# Reshaping a nanobody against a DUF302 domain-containing protein

Let us begin with a tryptophan. It sat on a strand of our target, a DUF302 domain-containing protein from Gammaproteobacteria, and offered its broad ring to a site that also took in loops and helices rich in glutamate. The binder was a nanobody, numbered here sequentially along its chain, as is the target. Every structure and every effect on binding that follows was predicted by computation, and none was measured.

The target sequence: MNLPKPGKGAFFLTALLLSTLVLPASPGWTQTLPKPEVVGSSWVYKTQGLYHNVRDDLVQAIQDEGLVISYTAHLASMLRRTADATGAKKQVYENAESLLFCSAELTYELTLSNPHNITLCPYSISIYTLSETPDTVNLSIRAPELEQADYAAVHQLLEQIIAGTLSW

The starting nanobody: QVQLQESGGGLVQAGGSLRLSCAASGSTSSILYMGWYRQAPGKEREQVAGITSFGSTLYADSVKGRFTISRDNDTVYLQMNSLKPEDTAVYYCAAAALIPGSRYVAKLYWGQGTQVTVSS

Backbone model:
């Protein structure tokens, strides 16, 4: 909010400014994001860059939404540690993590409307680089069922976080 | 809160094309998703295509490669090419939009539908 709305000039606007800490506006319908690649049950958003820089931007974007990362699955390191025991000969990922988080307000509202919506939490975004293309960072989410109105709000939050990660 | 008006349906021969439009009005800044559904007589309604507020798209397998969803402001289009008799249905526009005063709770809004008939 930058251009001031015409204020009520005769009032103590400082007191009214406290009352104007109003609900944040929803993102507009016209926002854009690079189109994801659809691969099976995944939507994959790609960017060029160093893994750790994009990861830091992702963490920042999650935190900017007021969310706490409750768990991080360290998938590439787990696969490397277990390679001898599983007989794995190829390293698929150079780096791979899944960041798990939840929104208390979103989860409360969704479970109040339908308690079985608890399965939508935690939300996750996976971030990874393939060994053969380490400068291409992948951000992925599960393909949404957008006809379910409850899923639309969760998916909007996930795309908003991805957009925030890629906007810099 | 959100009103949807479809247009562009009609009768077309197999192999032909049609372009459907869905104009959204009302509280359109609260729209999270718009999409197209279809229902043939005696069949369940099925999702055809969808587009998110960020422009990401999805398609049913039965229409992939033939149909294209696109958006211009508050209007969503469905370009339908290489039409088959099996595409004959009533096509509905739908939007998921936040209810007033909510940051997270959404509701589905539906248009009244437009008939598409593909003759063999």
């Amino acid at each position: 909010m930058n251009l001031p709305k015409p204020g009520k000039g005769a009032f103590f606007l400082t007191a009214l400014l406290l009352s104007t800490l109003v609900l944040p506006a929803s993102p507009g319908w016209t926002q854009t994001l690079p189109k994801p690649e659809v691969v099976g049950s995944s939507w994959v958003y790609k960017t060029q860059g160093l893994y750790h820089n994009v990861r830091d931007d992702l963490v920042q974007a999650i935190q900017d939404e007021g969310l706490v990362i409750s768990y991080t699955a360290h998938l590439a390191s787990m696969l490397r540690r277990t390679a001898d025991a599983t007989g794995a000969k190829k390293q698929v990922y150079e780096n791979a993590e899944s960041l798990l988080f939840c929104s208390a307000e979103l989860t409360y509202e969704l479970t109040l409307s339908n308690p079985h919506n608890i399965t939508l939490c935690p939300y996750s975004i996976s971030i990874y680089t393939l060994s053969e293309t380490p400068d291409t960072v992948n951000l992925s989410i599960r393909a949404p069922e957008l006809e379910q109105a409850d899923y639309a709000a969760v998916h909007q939050l996930l795309e908003q976080i991805i957009a925030g990660t890629l906007s810099w | 809160q959100v009103q949807l008006q479809e247009s562009g349906g009609g009768l077309v021969q197999a192999g032909g094309s049609l372009r459907l439009s869905c104009a959204a009005s009302g509280s359109t800044s609260s729209i999270l998703y718009m999409g197209w559904y279809r229902q043939a007589p005696g069949k369940e309604r099925e999702q055809v295509a969808g587009i998110t507020s960020f422009g990401s798209t999805l398609y049913a397998d039965s229409v992939k490669g033939r149909f294209t969803i696109s958006r211009d402001n508050d209007t969503v289009y469905l370009q339908m090419n290489s039409l088959k008799p099996e595409d004959t249905a009533v096509y509905y526009c739908a939007a998921a939009a936040l209810i007033p005063g909510s940051r997270y709770v959404a509701k589905l809004y539906w248009g009244q539908g437009t008939q598409v008939t593909v003759s063999s």

That tryptophan was target W43, and the binder's CDR2 lay against it through T52, S56 and L58. Binder T52 and S56 also hydrogen-bonded to target E159. In CDR1, Y33 rested on target L146, a loop residue, while CDR3 reached the helix carrying target E105 and E109. Each variant was made from the best design up to that point, which we will call the template, and was compared with it.

## G50L

G50L, in CDR2, was predicted to boost binding. The glycine had made no lasting contact with the target, whereas the leucine reached target W43 and the loop residues P144, E145 and L146. The likely explanation was that a hydrophobic side chain filled an empty space between the tryptophan and the loop.

The nanobody also shifted on the target. Binder Y33 picked up target P144 and A152, and binder Y37 met target L146 as binder L58 left it, so the gain may have been spread over several residues. This variant became the template.

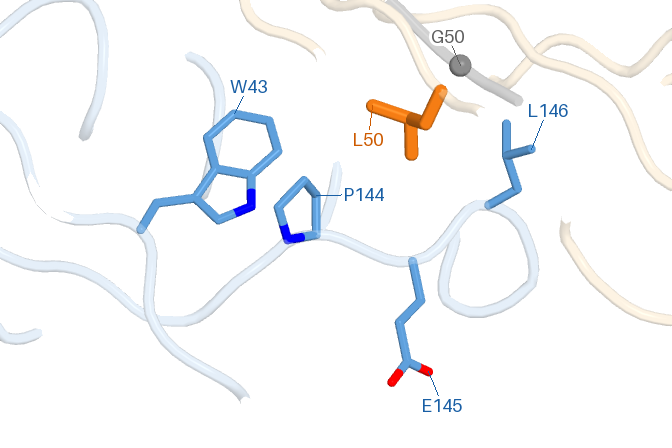
G50L beside target W43, P144, E145 and L146, with the old side chain in gray, the new one in orange and target residues in blue. Here and below, any dashes link polar atoms that lie close in one sampled model; the text counts only contacts that most of the models share.

## G35L

G35L, in CDR1, gave a poorer predicted binder. The glycine had only grazed target L146, and the leucine pressed against it. But look at the neighbor: binder Y37 lost its packing against target L146 and E147, along with its hydrogen bond to the E147 backbone. The leucine seemed to have won its contact by crowding out the tyrosine, and a new contact between binder F54 and target Q31 did not make up for that. The template kept G35.

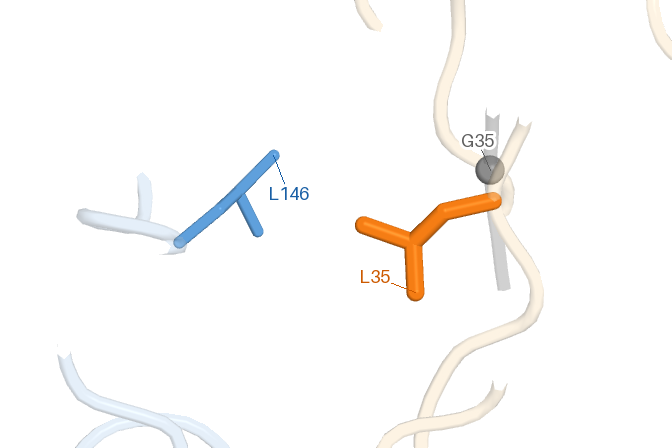
G35L shown with target L146.

## L50K

L50K was predicted to bind far more weakly than the template. Where the leucine had nestled among target W43, P144, E145 and L146, the lysine merely brushed P144 and L146. Binder Y33 also lost target P144, and binder Y37 lost both target L146 and its hydrogen bond to the E147 backbone, although binder I31 gained target W29. A charged amine is costly to pull out of water, and this largely nonpolar spot probably offered little in return. Leucine stayed.

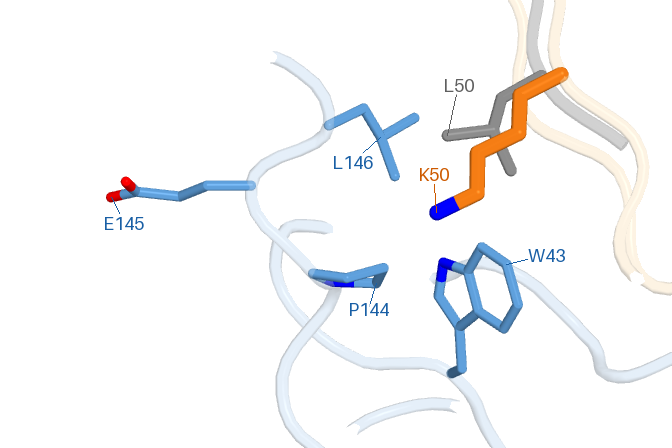
L50K among target W43, P144, E145 and L146.

## Y33M

The CDR1 substitution Y33M was predicted to be helpful. The tyrosine had lain against target P144, L146 and A152. The methionine kept P144 and A152 and reached target H155 on the helix, while contact with L146 dropped out in this comparison. Binder Q47 also lost target L146, and binder L50 lost target E145.

The improvement therefore did not come from simply adding contacts. A slim, flexible side chain may have fitted between loop and helix more comfortably than a rigid ring. The template now carried G50L+Y33M.

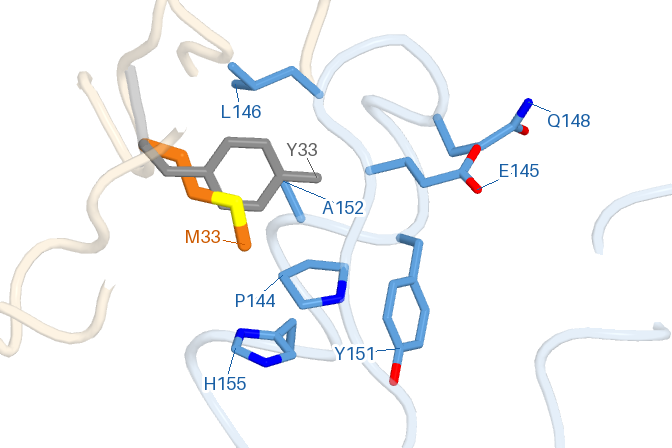
Y33M with nearby target residues, including P144, L146, A152 and H155.

## T57N

T57N, in CDR2, left predicted binding about where it was. The threonine had made only glancing contact with target V38 and W43, and the asparagine did the same while also skimming target K35. Neither side chain engaged the target firmly, which was presumably why exchanging one small polar residue for another mattered so little. The substitution was not carried forward.

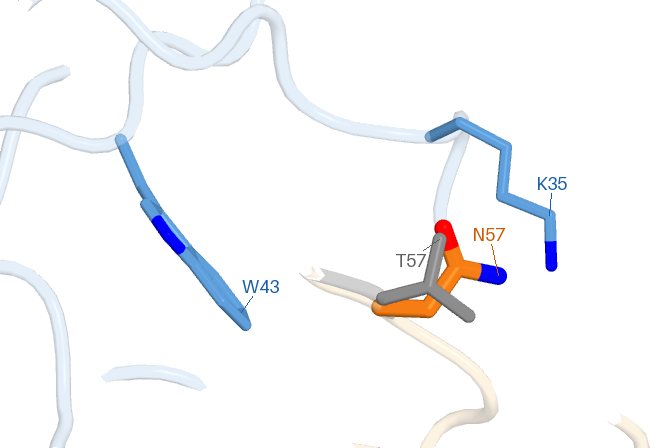
T57N near target K35 and W43.

## L58A

L58A, one position along in CDR2, produced a better predicted binder. The leucine had touched target V38 and W43, and the alanine kept only W43. The contacts alone did not explain why less was better here. One possibility was that, with binder L50 already against the tryptophan, a second bulky side chain was more than the space comfortably held. The template became G50L+Y33M+L58A.

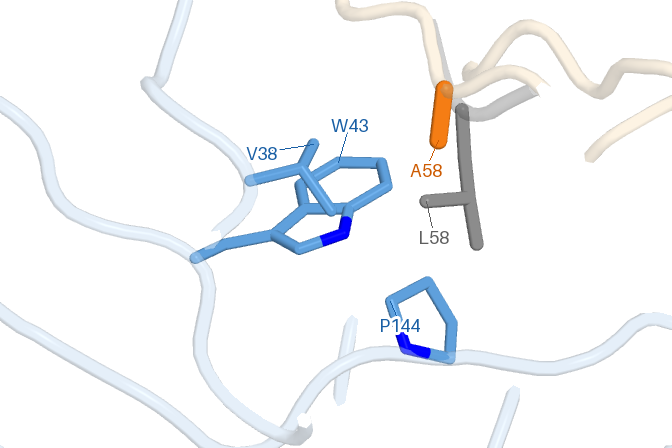
L58A alongside target V38, W43 and P144.

## G35K

G35K was predicted to diminish binding sharply. In place of the glycine's faint contact with target L146, the lysine formed a hydrogen bond to that residue's backbone. Binder Y37 bonded to the same backbone, binder Q47 met target L146, and binder L108 met target A149.

Against those gains, binder M33 lost a contact with target L146 that it made in the current template, and binder Y37 lost its packing on L146 and its hydrogen bond to the target E147 backbone. We saw the same Y37 losses with leucine here, which suggested that a large side chain displaced the tyrosine whatever its chemistry. Burying a charge may have added to the cost. Glycine was retained.

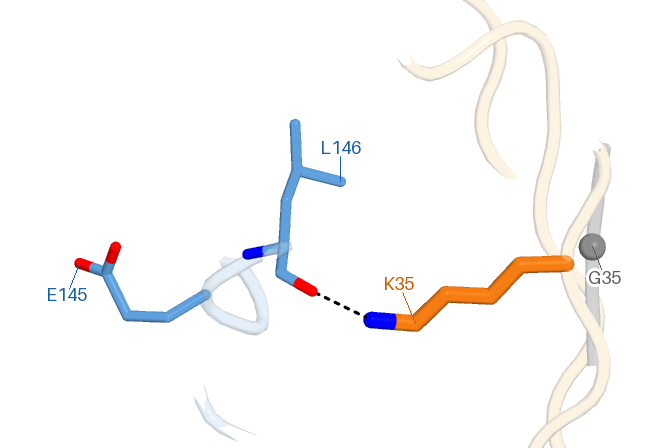
G35K next to target E145 and L146.

## S56A

S56A, in CDR2, was predicted to be harmful. The alanine still sat against target P36 and W43, as the serine had, but without a hydroxyl it could not hydrogen-bond to target E159. Farther away, the backbone of binder R103 lost its hydrogen bond to target E109. Because the local packing survived, the missing bond to E159 was the most natural explanation. The template kept its serine.

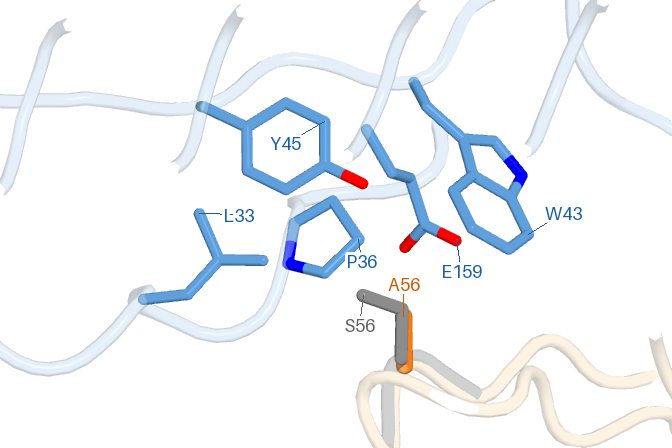
S56A with surrounding target residues, including P36, W43 and E159.

## A96V

In CDR3, A96V was predicted to be harmless, though no improvement. The alanine had been just within reach of target L146, A149 and A152, and the valine settled against them. Binder Q47 gained target L146, but binder M33 lost target H155. The extra hydrophobic contact may have been offset by the disturbance to the methionine, and the template was left as it stood.

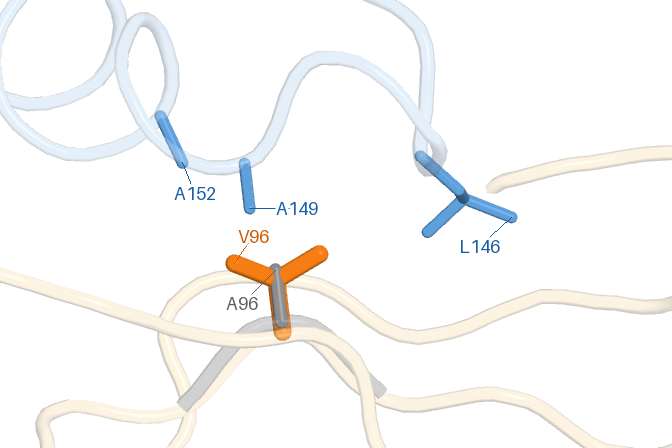
A96V facing target L146, A149 and A152.

## A106I

The variant carrying A106I, also in CDR3, was predicted to bind more weakly. The isoleucine kept the alanine's contact with target A149 and added A153, while binder L32 gained target Q156 and binder W110 gained target E147.

Now consider the rest of CDR3. Binder S102 and the backbones of R103 and Y104 all lost their hydrogen bonds to target E109. The larger, branched side chain probably pushed the loop out of position, trading a polar network for some extra packing. Alanine remained in the template.

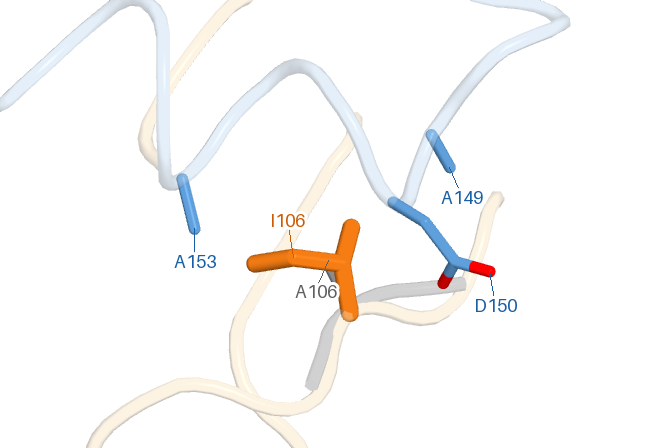
A106I beside target A149, D150 and A153.

## A96E

A96E was predicted to diminish binding. Like valine, the glutamate turned the alanine's light contacts with target L146, A149 and A152 into closer packing, and binder Q47 again gained L146. This time, however, binder M33 lost target A152 as well as H155. Since valine had been tolerated, the trouble plausibly lay in placing a longer, charged side chain against a nonpolar patch and unsettling the methionine further. The substitution was dropped.

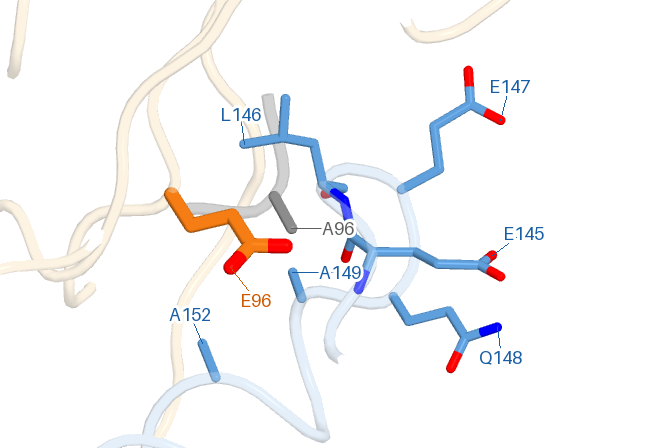
A96E with the target stretch from E145 to A149, and target A152.

## S102T

S102T made no appreciable difference to predicted binding. This CDR3 serine had hydrogen-bonded to target E109, whereas the threonine hardly reached it. That bond was apparently dispensable, perhaps because the neighboring binder backbone still held the glutamate. Compare A106I, where the backbone bonds were lost too. The template kept S102.

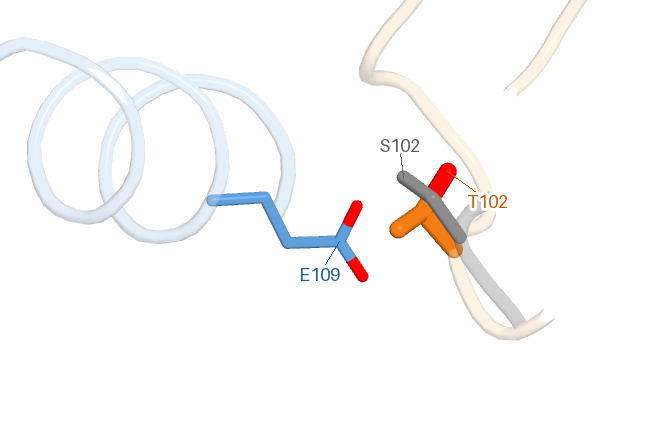
S102T shown with target E109.

## L50I

With L50I, the nanobody was predicted to bind about as tightly as the template. The isoleucine covered target W43, P144 and L146, just as the leucine had. Over in CDR3, the R103 backbone lost its bond to target E109 and V105 lost target L110, at no evident cost. Taken with glycine and lysine, this suggested that position 50 needed hydrophobic bulk and cared little about where it branched. Leucine was kept.

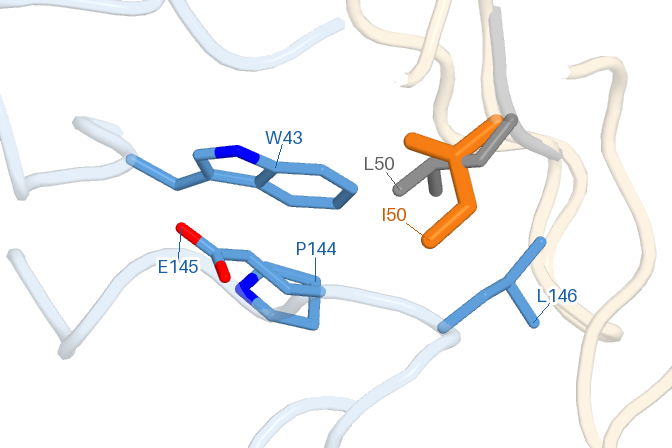
L50I amid target W43, P144, E145 and L146.

## S56E

S56E yielded a much poorer predicted binder. The glutamate retained target P36 and W43 and extended to target L33 and Y45, but it gave up the serine's hydrogen bond to target E159. Binder M33 also lost target L146. Alanine had only removed a hydrogen-bond donor, whereas glutamate also brought a negative charge close to E159, and that repulsion probably accounted for the larger penalty. Serine stayed in place.

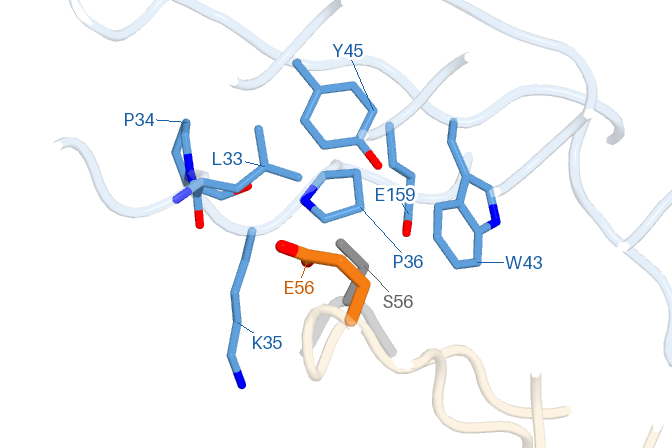
S56E with nearby target residues, including L33, P36, W43, Y45 and E159.

## F54Y

F54Y, in CDR2, was predicted to be neutral for binding. Both rings lay against target L33, E159, Q160 and A163, and the added hydroxyl made no new hydrogen bond to the target. The backbone of binder R103 lost its bond to target E109, without apparent consequence. The shared aromatic ring seemed to do the work, and the template kept phenylalanine.

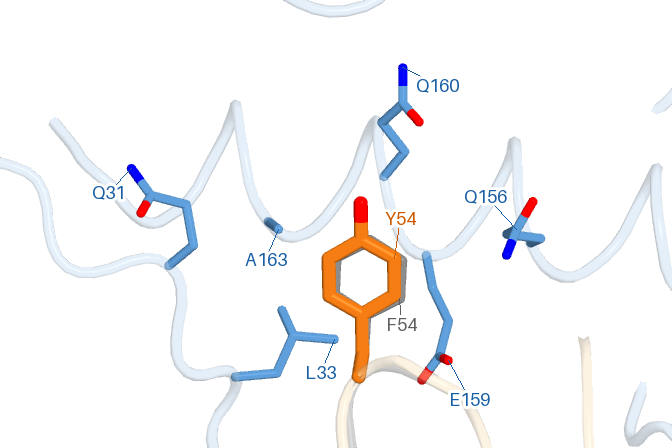
F54Y among target residues including L33, E159, Q160 and A163.

## G50L+Y33M+L58A

The best design overall carried G50L+Y33M+L58A. It was a far better predicted binder than the starting nanobody, and its interface was modelled with confidence.

Its sequence: QVQLQESGGGLVQAGGSLRLSCAASGSTSSILMMGWYRQAPGKEREQVALITSFGSTAYADSVKGRFTISRDNDTVYLQMNSLKPEDTAVYYCAAAALIPGSRYVAKLYWGQGTQVTVSS

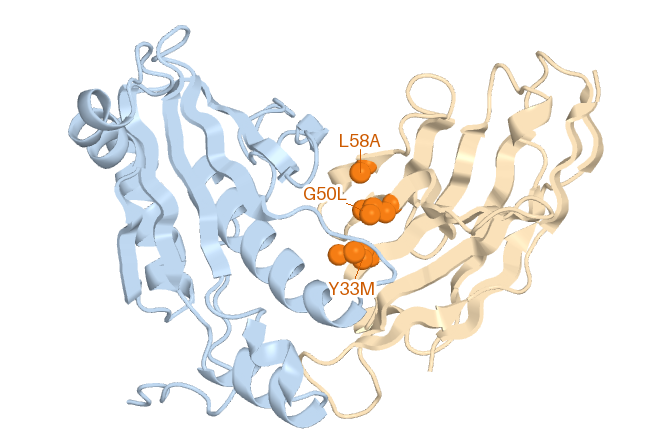
The whole final complex, with the target in pale blue, the binder in pale orange and the side chains of G50L+Y33M+L58A as orange spheres.

So what did this target want from a binder? The predictions favored a well-fitted hydrophobic surface over target W43, P144 and L146: leucine or isoleucine at binder position 50, flexible methionine at 33 reaching toward target A152 and H155, and a small alanine at 58. At binder position 54, either phenylalanine or tyrosine served.

Around that surface, the favored design gave the target's glutamates polar partners. Binder T52 and S56 hydrogen-bonded to target E159, with serine preferred over both alternatives tried at 56. Binder Y37 held the backbone of target E147 while binder R45 formed a salt bridge with its side chain, and binder R103 and Y104 engaged target E105 and E109.

The predictions argued against lysine at binder position 50, glutamate at 56 or 96, and bulk at 35 or 106, where glycine and alanine did best. At those two small positions, larger side chains gained contacts of their own while their neighbors lost hydrogen bonds. The predictions favored filling space only where the surrounding polar contacts could stay in place.